Changing an antibody Fv against a bacterial carrier domain-containing protein

The target was a carrier domain-containing protein from bacteria, possibly a single domain of it.

Target sequence: MSADPTLVAGGNLGEVVRQIVADVLMVPVARVQPTTELVMELGAESIDFLDVVFRLEQALGKKIPLSRWGDFVKERLAGQDLASGITTDIVREFAEHEAAVP

Starting Fv: VH: QVQLQESGPGLVKPSQTLSLTCTVSGYSITSNKAWNWIRQHPGKGLEWIGYILSSGLTVYNPSLKSRVTISRDTSKNQFSLKLSSVTAADTAVYYCARNRGEYSYWGQGTLVTVSS VL: DVVMTQSPLSLPVTLGQPASISCRSSQSLLHSYGVSKLEWFQQRPGQSPRLLIYGNTNRASGVPDRFSGSGSGTDFTLKISRVEAEDVGVYYCYQSLMLQATFGQGTKLEIK

Backbone model:
């Protein structure tokens, strides 16, 4: 029972996500805001999202199949342009979803 | 500016482990770049072996996965390949490379011969 | 596994004439967690490969404008508008979108 209380609370998960994204994309965390478009504004590629998911696994202490990220984005952004729809908030929503499921 | 250089034995006996090191200069391997091993059998095309990310995550070619380990030593700015249980079919020129977007850097390649 | 299939595998070309190399992927390189990234490499005899085209269509630094890339989804083309003697070598398409990177088989360009 050594789970980080701040991760369980959900409030700091947004900051964990911002820091993970900033580290993966090699940008100052100030450039990673909730509505920042990771593909269009920060140049994220598929391999960057692999790295983001891997770091989320470490932060949440659980395995996260990469297909769950793909499925989440497809469902959450159905009917939207993928390149402009993937924002920091989408990653945070995914992380919160993953924190809530086994 | 960024330079990659392979090093390791050029001759390996069958059943032993092939071990190569890539030394990187002009850039830190702890960045968020993928660091690759690629080989080319004599007279053949390029075969991707695997990569290691700056986070330490590794991804391997499925046909080699059971025999491959890629690792890094951040204090030496190096990443390494180990390929176990080699046979003559593993004779190839081995390259280390960093290939992401507009930035592509390759080592000069090192021939590894697997022979008794 | 994404299979990258190049055609032709051998391409003899008259000096000064255009050349075209096709690359087809077994799956779309457009994916819900990423966008298609296709690259073309040139390997001259006795040399390490070098990047020609990244992001489907962008020429790498120092690559002459006679090289161009096009295509999307599963079908991609490298064109050389006027082949020069220095263009002899093997050309590879390459993808890393599907996490496990894959090279095409190579197309050997020769001056006939």
């Amino acid at each position: 029972m050594s789970a980080d209380p701040t991760l369980v609370a959900g409030g700091n998960l947004g900051e964990v996500v911002r820091q993970i994204v900033a580290d993966v994309l090699m940008v100052p965390v100030a450039r990673v805001q909730p509505t920042t478009e990771l593909v269009m504004e920060l140049g994220a590629e598929s391999i960057d999202f692999l790295d983001v998911v891997f770091r989320l696994e470490q932060a949440l202490g659980k395995k996260i199949p990469l297909s769950r990220w793909g499925d989440f984005v497809k469902e959450r952004l159905a009917g939207q342009d993928l390149a402009s729809g993937i924002t920091t908030d989408i990653v945070r929503e995914f992380a919160e979803h993953e924190a809530a499921v086994p | 500016q960024v330079q990659l250089q392979e090093s390791g034995p050029g001759l390996v006996k069958p059943s032993q482990t092939l071990s190569l090191t890539c030394t990187v200069s002009g850039y830190s391997i702890t960045s968020n770049k993928a660091w690759n091993w690629i080989r080319q059998h004599p007279g053949k095309g390029l075969e991707w072996i695997g990569y290691i990310l700056s986070s330490g995550l590794t991804v391997y070619n499925p046909s080699l996965k059971s025999r491959v380990t890629i690792s890094r030593d951040t204090s030496k700015n190096q990443f390494s390949l180990k390929l176990s249980s080699v046979t003559a079919a593993d004779t190839a020129v081995y390259y280390c490379a960093r290939n992401r977007g507009e930035y592509s850097y390759w080592g000069q390649g090192t021939l590894v011969t697997v022979s008794s | 596994d994404v299979v990258m299939t190049q055609s032709p595998l051998s391409l003899p070309v008259t000096l000064g004439q255009p050349a075209s190399i096709s690359c087809r992927s077994s799956q779309s390189l457009l994916h819900s967690y990423g966008v298609s990234k296709l690259e073309w490499f040139q390997q001259r005899p006795g040399q390490s490969p070098r990047l020609l085209i990244y992001g489907n269509t962008n020429r790498a630094s120092g690559v002459p404008d006679r090289f161009s890339g096009s295509g999307s989804g599963t079908d991609f083309t490298l064109k050389i508008s006027r082949v020069e003697a220095e263009d002899v070598g093997v050309y590879y398409c390459y993808q890393s979108l599907m996490l496990q990177a894959t090279f095409g088989q190579g197309t050997k360009l020769e001056i006939k």

HC and LC denote the antibody's heavy and light chains, each numbered sequentially. All structures and binding effects here were computed, and only experiments could confirm them.

The starting design sat on a largely helical surface. In CDR-H2, HC Tyr51, Leu53 and Leu57 covered a hydrophobic patch formed by target Ile47, Leu50 and Phe54, while HC Ser55 hydrogen-bonded to target Asp51. HC Ser31 and Asn32 lay against target Met26, and HC Arg100 formed a salt bridge with target Asp48. LC Tyr33 rested on target Leu66, Trp69 and Gly70, and LC Leu99 on target Leu50 and Leu66. Each design was built on, and compared with, the best one so far, called the parent.

Design 1. HC Tyr27Gly/HC Leu53Glu/LC Ser32Gln was predicted to leave the Fv a weaker binder. No reliable pose emerged, so only the old contacts offered clues. HC Tyr27 and LC Ser32 had merely grazed the target, whereas HC Leu53 had packed against target Ile47, Leu50 and Asp51. A carboxylate between greasy side chains and another acid was a plausible cause, though it was not tested alone.

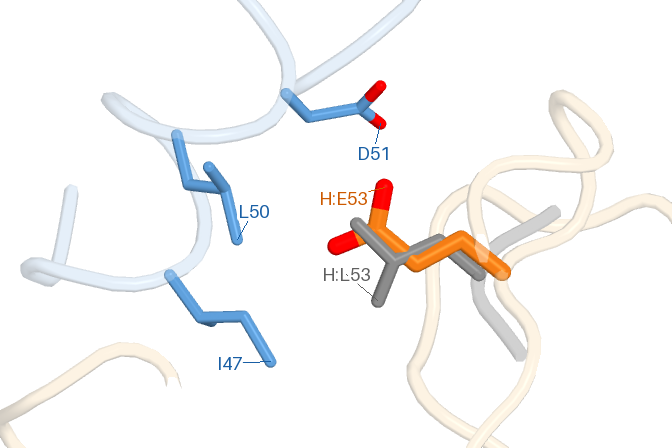
HC Leu53Glu, laid onto the parent's pose, beside target Ile47, Leu50 and Asp51, with the old side chain gray, the new one orange and target residues blue. Throughout, dashed lines are the polar contacts of just the one model drawn; a bond that most other predictions lack is treated as absent in the text.

Design 2. The way I read the prediction, HC Ser31Asn/HC Leu53Ala/LC Gly34Asp was a loss for binding. Its placement was also uncertain. Alanine added no charge at HC 53, but probably could not cover target Ile47 and Leu50 as leucine had. The changes near target Met26 (HC 31) and Ser46 (LC 34) may also have contributed.

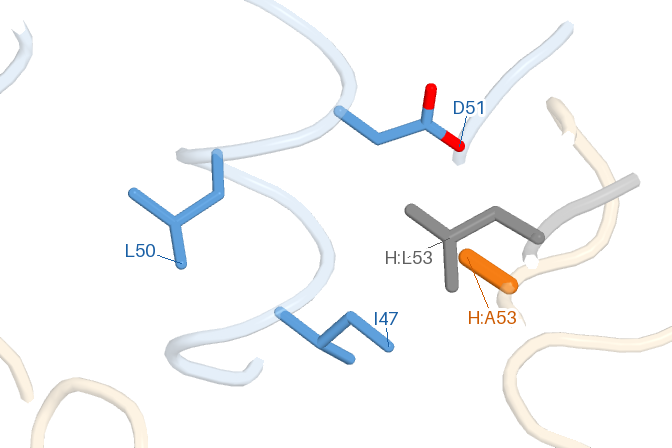
HC Leu53Ala beside target Ile47, Leu50 and Asp51.

Design 3. The LC Met98Asp variant was expected to keep about the parent's affinity. Neither methionine nor aspartate held a steady contact, which probably explained the tolerance. Elsewhere, HC Asn32 gained hydrogen bonds to target Arg55 and the Asp23 backbone, and LC Val35 met target Val39, with no net benefit. The starting design remained the parent.

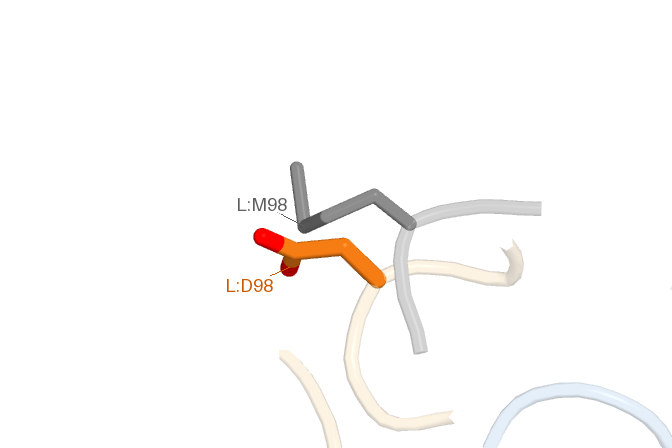
LC Met98Asp, with no target residue near enough to be drawn.

Design 4. With HC Tyr51Arg/Ser55Ala/Leu57Trp in place, the target was predicted to be engaged far worse than by the parent. The model could not settle on a pose. Arginine brought charge to the position facing target Ile47, alanine removed the hydroxyl that had bonded to target Asp51, and tryptophan may have been too bulky over target Leu50 and Phe54. Their shares of the loss could not be separated.

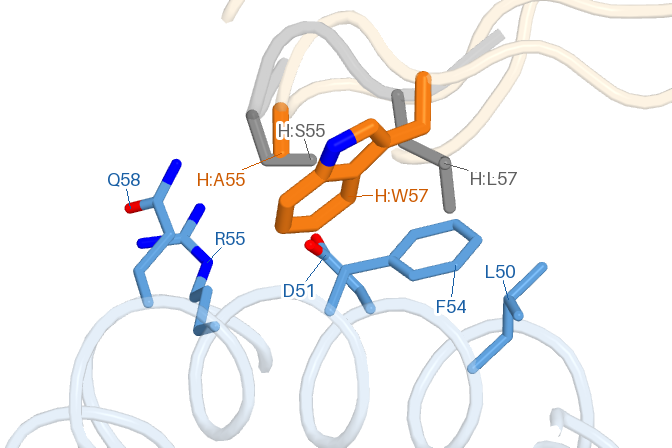
HC Leu57Trp and Ser55Ala near target Leu50, Asp51, Phe54 and Arg55.

Design 5. HC Tyr27Lys/Ser54Lys/Gly101Ala left the Fv about as good a binder in the prediction. HC Ser54 had only brushed target Asp51 and Arg55, but the longer lysine reached target Asp23, forming a salt bridge and a backbone hydrogen bond, and lay against target Met26. HC Lys27 and Ala101 made no lasting contact. Meanwhile, HC Arg100 lost its salt bridge to target Asp48, perhaps cancelling the gain. These changes were not kept.

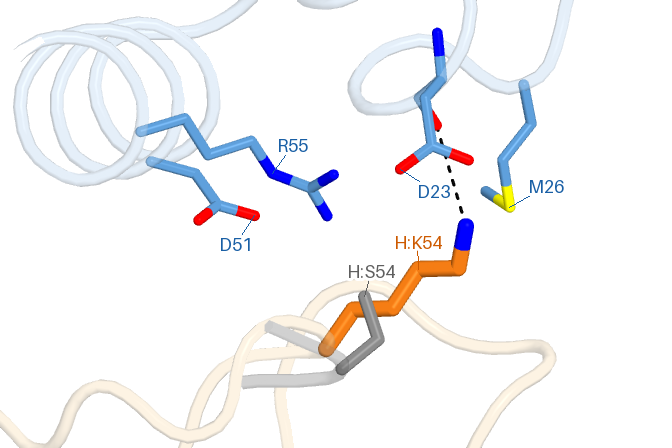
HC Ser54Lys among target Asp23, Met26, Asp51 and Arg55.

Design 6. As I read the model, HC Ser55Tyr/HC Leu57Gly/LC Gly34Arg amounted to a loss for binding, and it yielded no trustworthy pose. Tyrosine's hydroxyl lies much farther from the backbone than serine's, so it probably could not preserve the bond to target Asp51. Glycine removed the side chain covering target Leu50 and Phe54, and arginine added bulk near target Ser46. Any of these could have mattered.

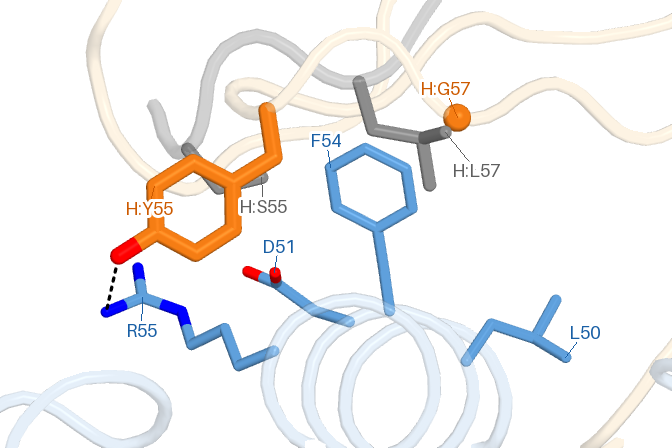
HC Ser55Tyr and Leu57Gly near target Leu50, Asp51, Phe54 and Arg55.

Design 7. The LC His31Asp variant was predicted to lose affinity for the target. Histidine had made only glancing contact with target Leu82, and the variant could not be placed with confidence. So faint a contact did little to explain the loss, and the starting design stayed the parent.

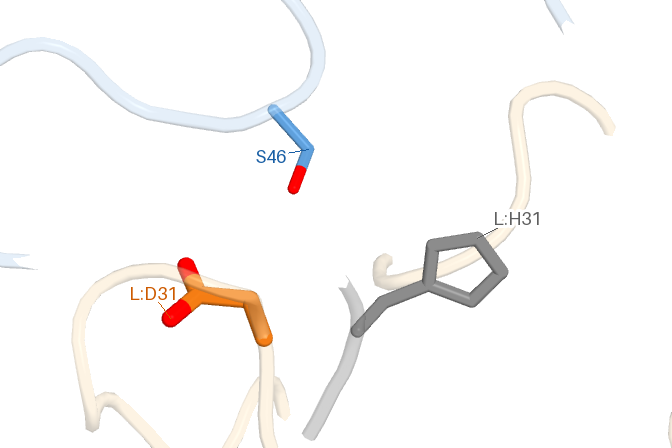
LC His31Asp, laid onto the parent's pose, near target Ser46.

Design 8. With LC Ser32Tyr/Tyr33Leu/Met98Asp in place, the modelled Fv engaged the target better than the parent did. LC Ser32 had skimmed target Gly70, Val73, Lys74 and Leu82. Tyrosine packed against all of them and hydrogen-bonded to target Trp69, work that suits a broad ring with a polar tip. LC 33 left target Leu66, Trp69 and Gly70, and as leucine settled against target Val39, Ser46 and Phe49. LC Lys37 gained a hydrogen bond to target Ser46, while HC Tyr51 lost touch with target Ile47.

LC Asp98 still had no steady contact and had been neutral alone, so the CDR-L1 pair was the likelier source of the gain. All three changes were carried forward in the new parent.

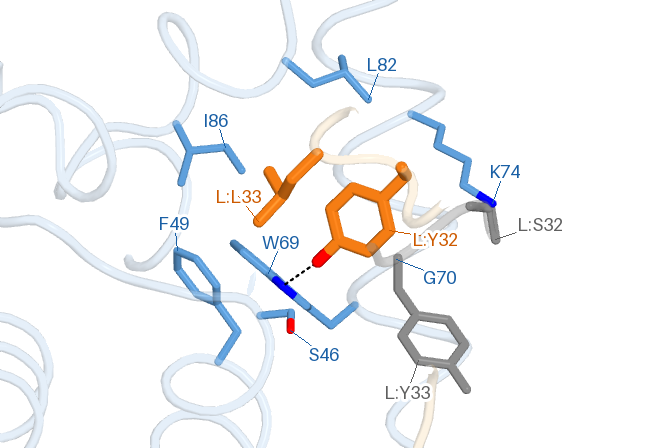
LC Tyr33Leu and Ser32Tyr, with the old binder laid onto the new pose, near target Ser46, Phe49, Trp69, Lys74 and Leu82.

Design 9. HC Ser54Tyr/LC Tyr32Thr was predicted to leave the Fv a far weaker binder, with no dependable pose. In this parent, HC Ser54 hydrogen-bonded to target Asp51, and a large ring may have disrupted that. Threonine at LC 32 was probably too short to reach target Trp69 and fill the space by target Lys74 and Leu82.

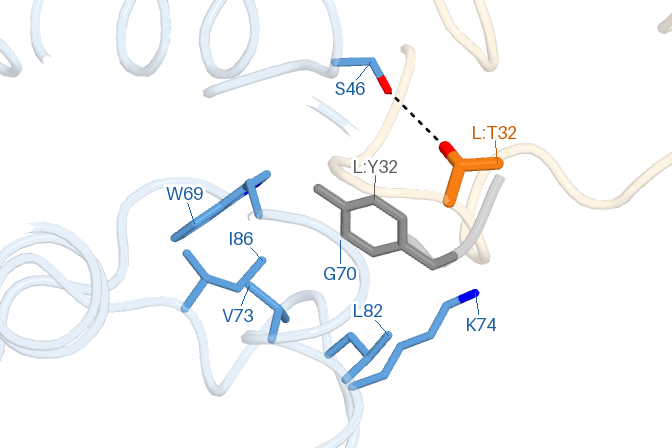
LC Tyr32Thr near target Trp69, Gly70, Val73, Lys74 and Leu82.

Design 10. The way I saw the prediction, HC Thr30Tyr/Ser54Asn was a gain for binding. HC 54 traded serine's hydrogen bond to target Asp51 for one to target Arg55, whose guanidinium is a good donor for an amide oxygen. HC Thr30 had held no contact, and tyrosine just reached target Met26. The new bond looked the likelier contributor, but neither change was isolated. Both passed into the new parent.

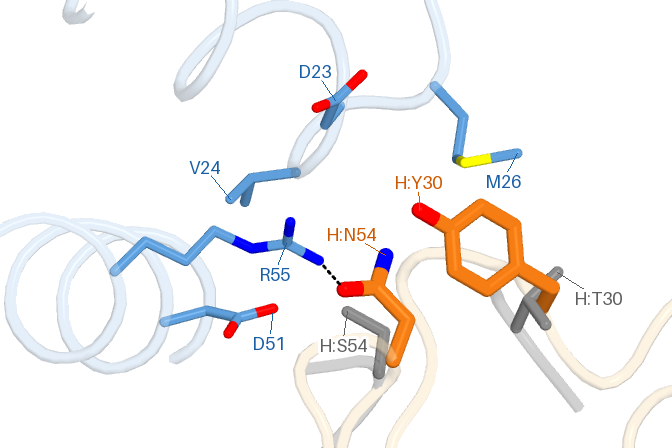
HC Ser54Asn and Thr30Tyr near target Val24, Met26, Asp51 and Arg55.

Design 11. The HC Asn32Gly/HC Asn99Leu/LC Tyr32Ser variant was expected to lose affinity. Serine at LC 32 gave up the bond to target Trp69 and retained only a faint touch on target Leu82. HC Gly32 lost asparagine's contact with target Met26, and HC 99 had no steady contact before or after. The pose shifted, drawing LC Leu33 off target Val39 and Phe49. HC Lys33 found target Met26 and Asp48, but evidently did not compensate.

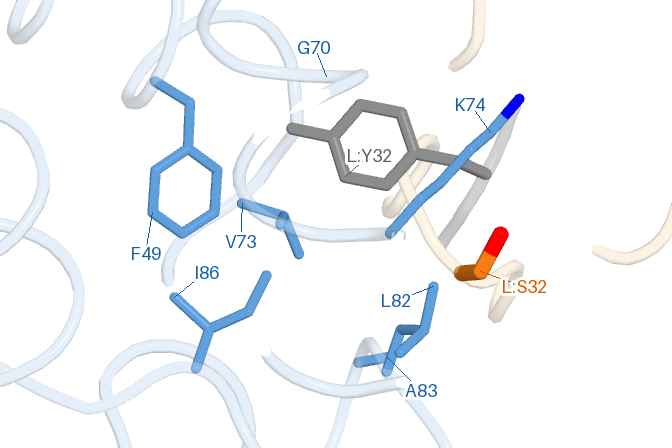
LC Tyr32Ser near target Gly70, Val73, Lys74 and Leu82.

Design 12. With LC His31Asp in place, the target was predicted to be engaged far better than by the parent. Histidine had rested against target Ser46, and aspartate hydrogen-bonded to it. LC Asp98 now bonded to the same serine, whose hydroxyl and backbone amide can both donate to carboxylates. LC Tyr32 gained contact with target Ser46 while leaving Gly70 and Val73, LC Leu33 reached target Glu45, and HC Leu53 slipped off target Leu50.

The same change had been unfavorable in design 7. The likely difference was that the intervening changes had brought LC 31 up against target Ser46, giving aspartate a partner. This design became the parent.

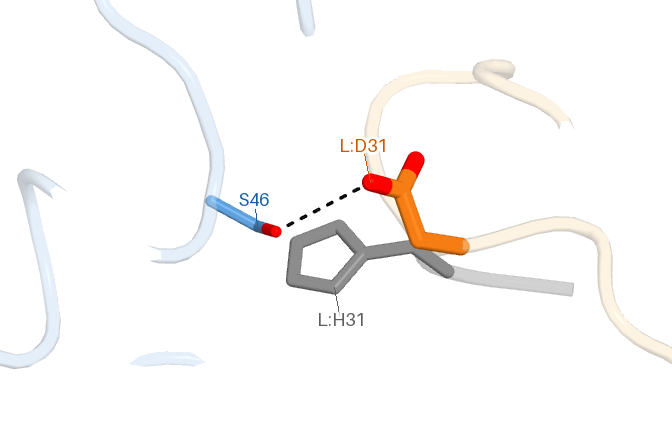
LC His31Asp beside target Ser46.

Design 13. LC Tyr32Ser left the Fv a far weaker binder in the computation. Serine lost the hydrogen bond to target Trp69 and only skimmed target Ser46 and Leu82, where the ring had packed. HC Asn32 also lost target Met26, and LC Asp98 lost target Ile47. Made alone, this change tied the loss to the tyrosine, whose reach and bulk apparently steadied the wider interface.

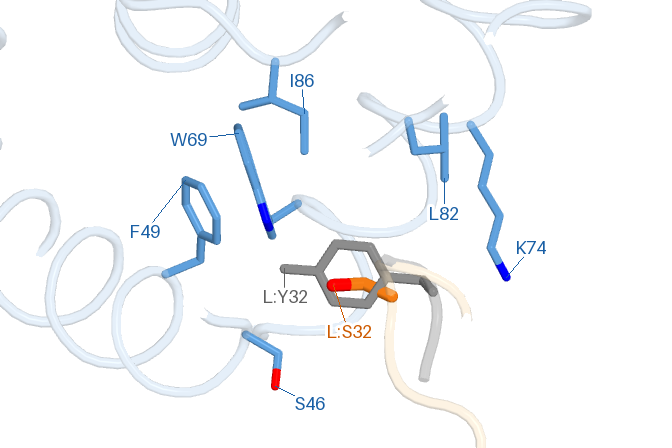
LC Tyr32Ser near target Ser46, Trp69 and Leu82.

Design 14. To my reading, HC Leu57Met/LC Tyr32Lys/LC Asp98Met was a large predicted loss for binding. No pose could be trusted. Lysine had length but no ring, and put positive charge near target Lys74. Methionine at LC 98 could not replace aspartate's bond to target Ser46, and at HC 57 it may have fitted target Leu50 and Phe54 less snugly. After design 13, losing the tyrosine seemed explanation enough, leaving the methionines' effects unresolved.

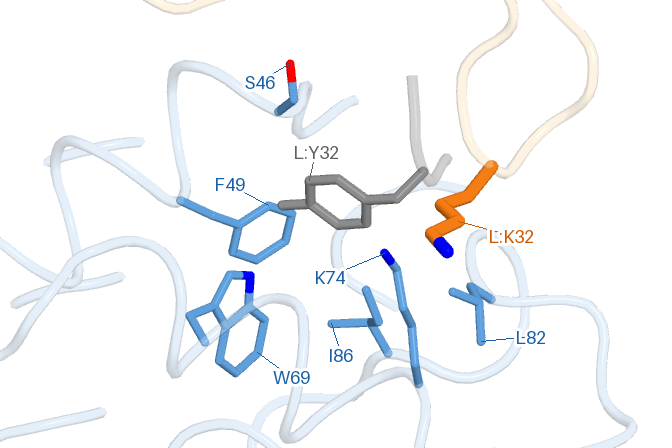
LC Tyr32Lys, laid onto the parent's pose, near target Ser46, Trp69, Lys74 and Leu82.

Design 15. The HC Ser55Thr/Gly56Leu variant was predicted to lose affinity. Although threonine kept a hydroxyl, it lost the bond to target Asp51 and sat only loosely by target Phe54 and Arg55. HC Gly56 had grazed target Phe54, and leucine found no steady contact. HC Leu53 lost target Asp51, HC Leu57 lost target Leu50, and HC Asn32 lost target Met26. The added methyl, or the loss of glycine's backbone freedom, may have displaced CDR-H2.

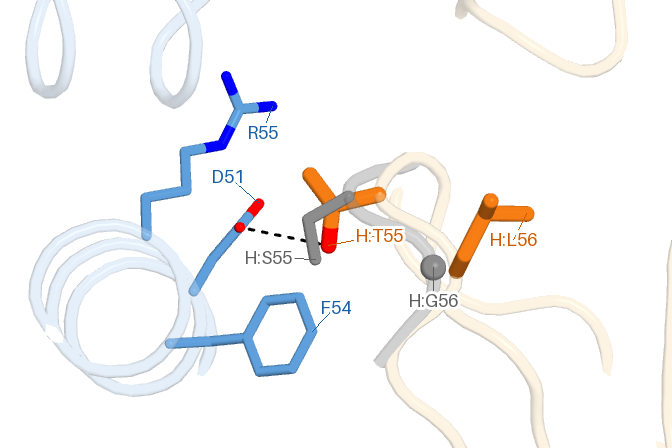
HC Ser55Thr and Gly56Leu near target Asp51, Phe54 and Arg55.

Design 12 was the best overall, with a confidently modelled interface and far better predicted binding than the start. It carried HC Thr30Tyr/Ser54Asn and LC His31Asp/Ser32Tyr/Tyr33Leu/Met98Asp.

Final Fv: VH: QVQLQESGPGLVKPSQTLSLTCTVSGYSIYSNKAWNWIRQHPGKGLEWIGYILNSGLTVYNPSLKSRVTISRDTSKNQFSLKLSSVTAADTAVYYCARNRGEYSYWGQGTLVTVSS VL: DVVMTQSPLSLPVTLGQPASISCRSSQSLLDYLGVSKLEWFQQRPGQSPRLLIYGNTNRASGVPDRFSGSGSGTDFTLKISRVEAEDVGVYYCYQSLDLQATFGQGTKLEIK

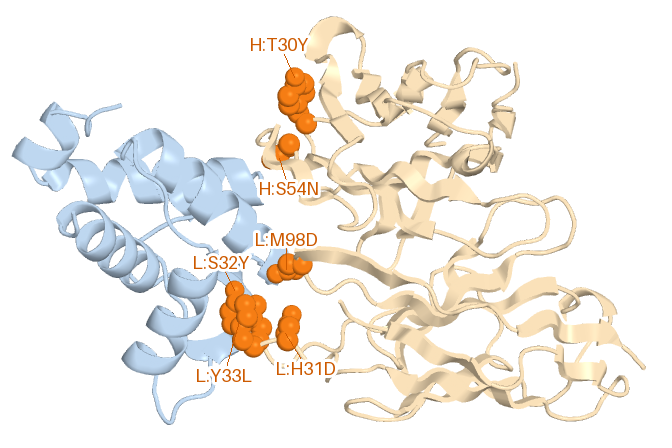
The final complex, with the target pale blue, the binder pale orange and the side chains that differ from the start as orange spheres.

On the light chain, the predictions favored tyrosine at LC 32, bonded to target Trp69 and packed on Leu82. The model also placed LC Leu33 against target Val39 and Phe49, and aspartates at LC 31 and 98 on target Ser46. These acids seemed useful only once they could reach that serine.

On the heavy chain, the predictions favored keeping HC Tyr51, Leu53 and Leu57, along with LC Leu99, over target Ile47, Leu50 and Phe54. Polar partners lined that patch: HC Ser55 for target Asp51, HC Asn54 for target Arg55, HC Asn32 for the target Val24 backbone, and HC Arg100 for target Glu45 in the final pose.

The clearest thing to avoid was giving up the ring at LC 32. Charging or resizing the hydrophobic CDR-H2 residues, or replacing HC Ser55, also went with weaker predicted binding, though always alongside other changes.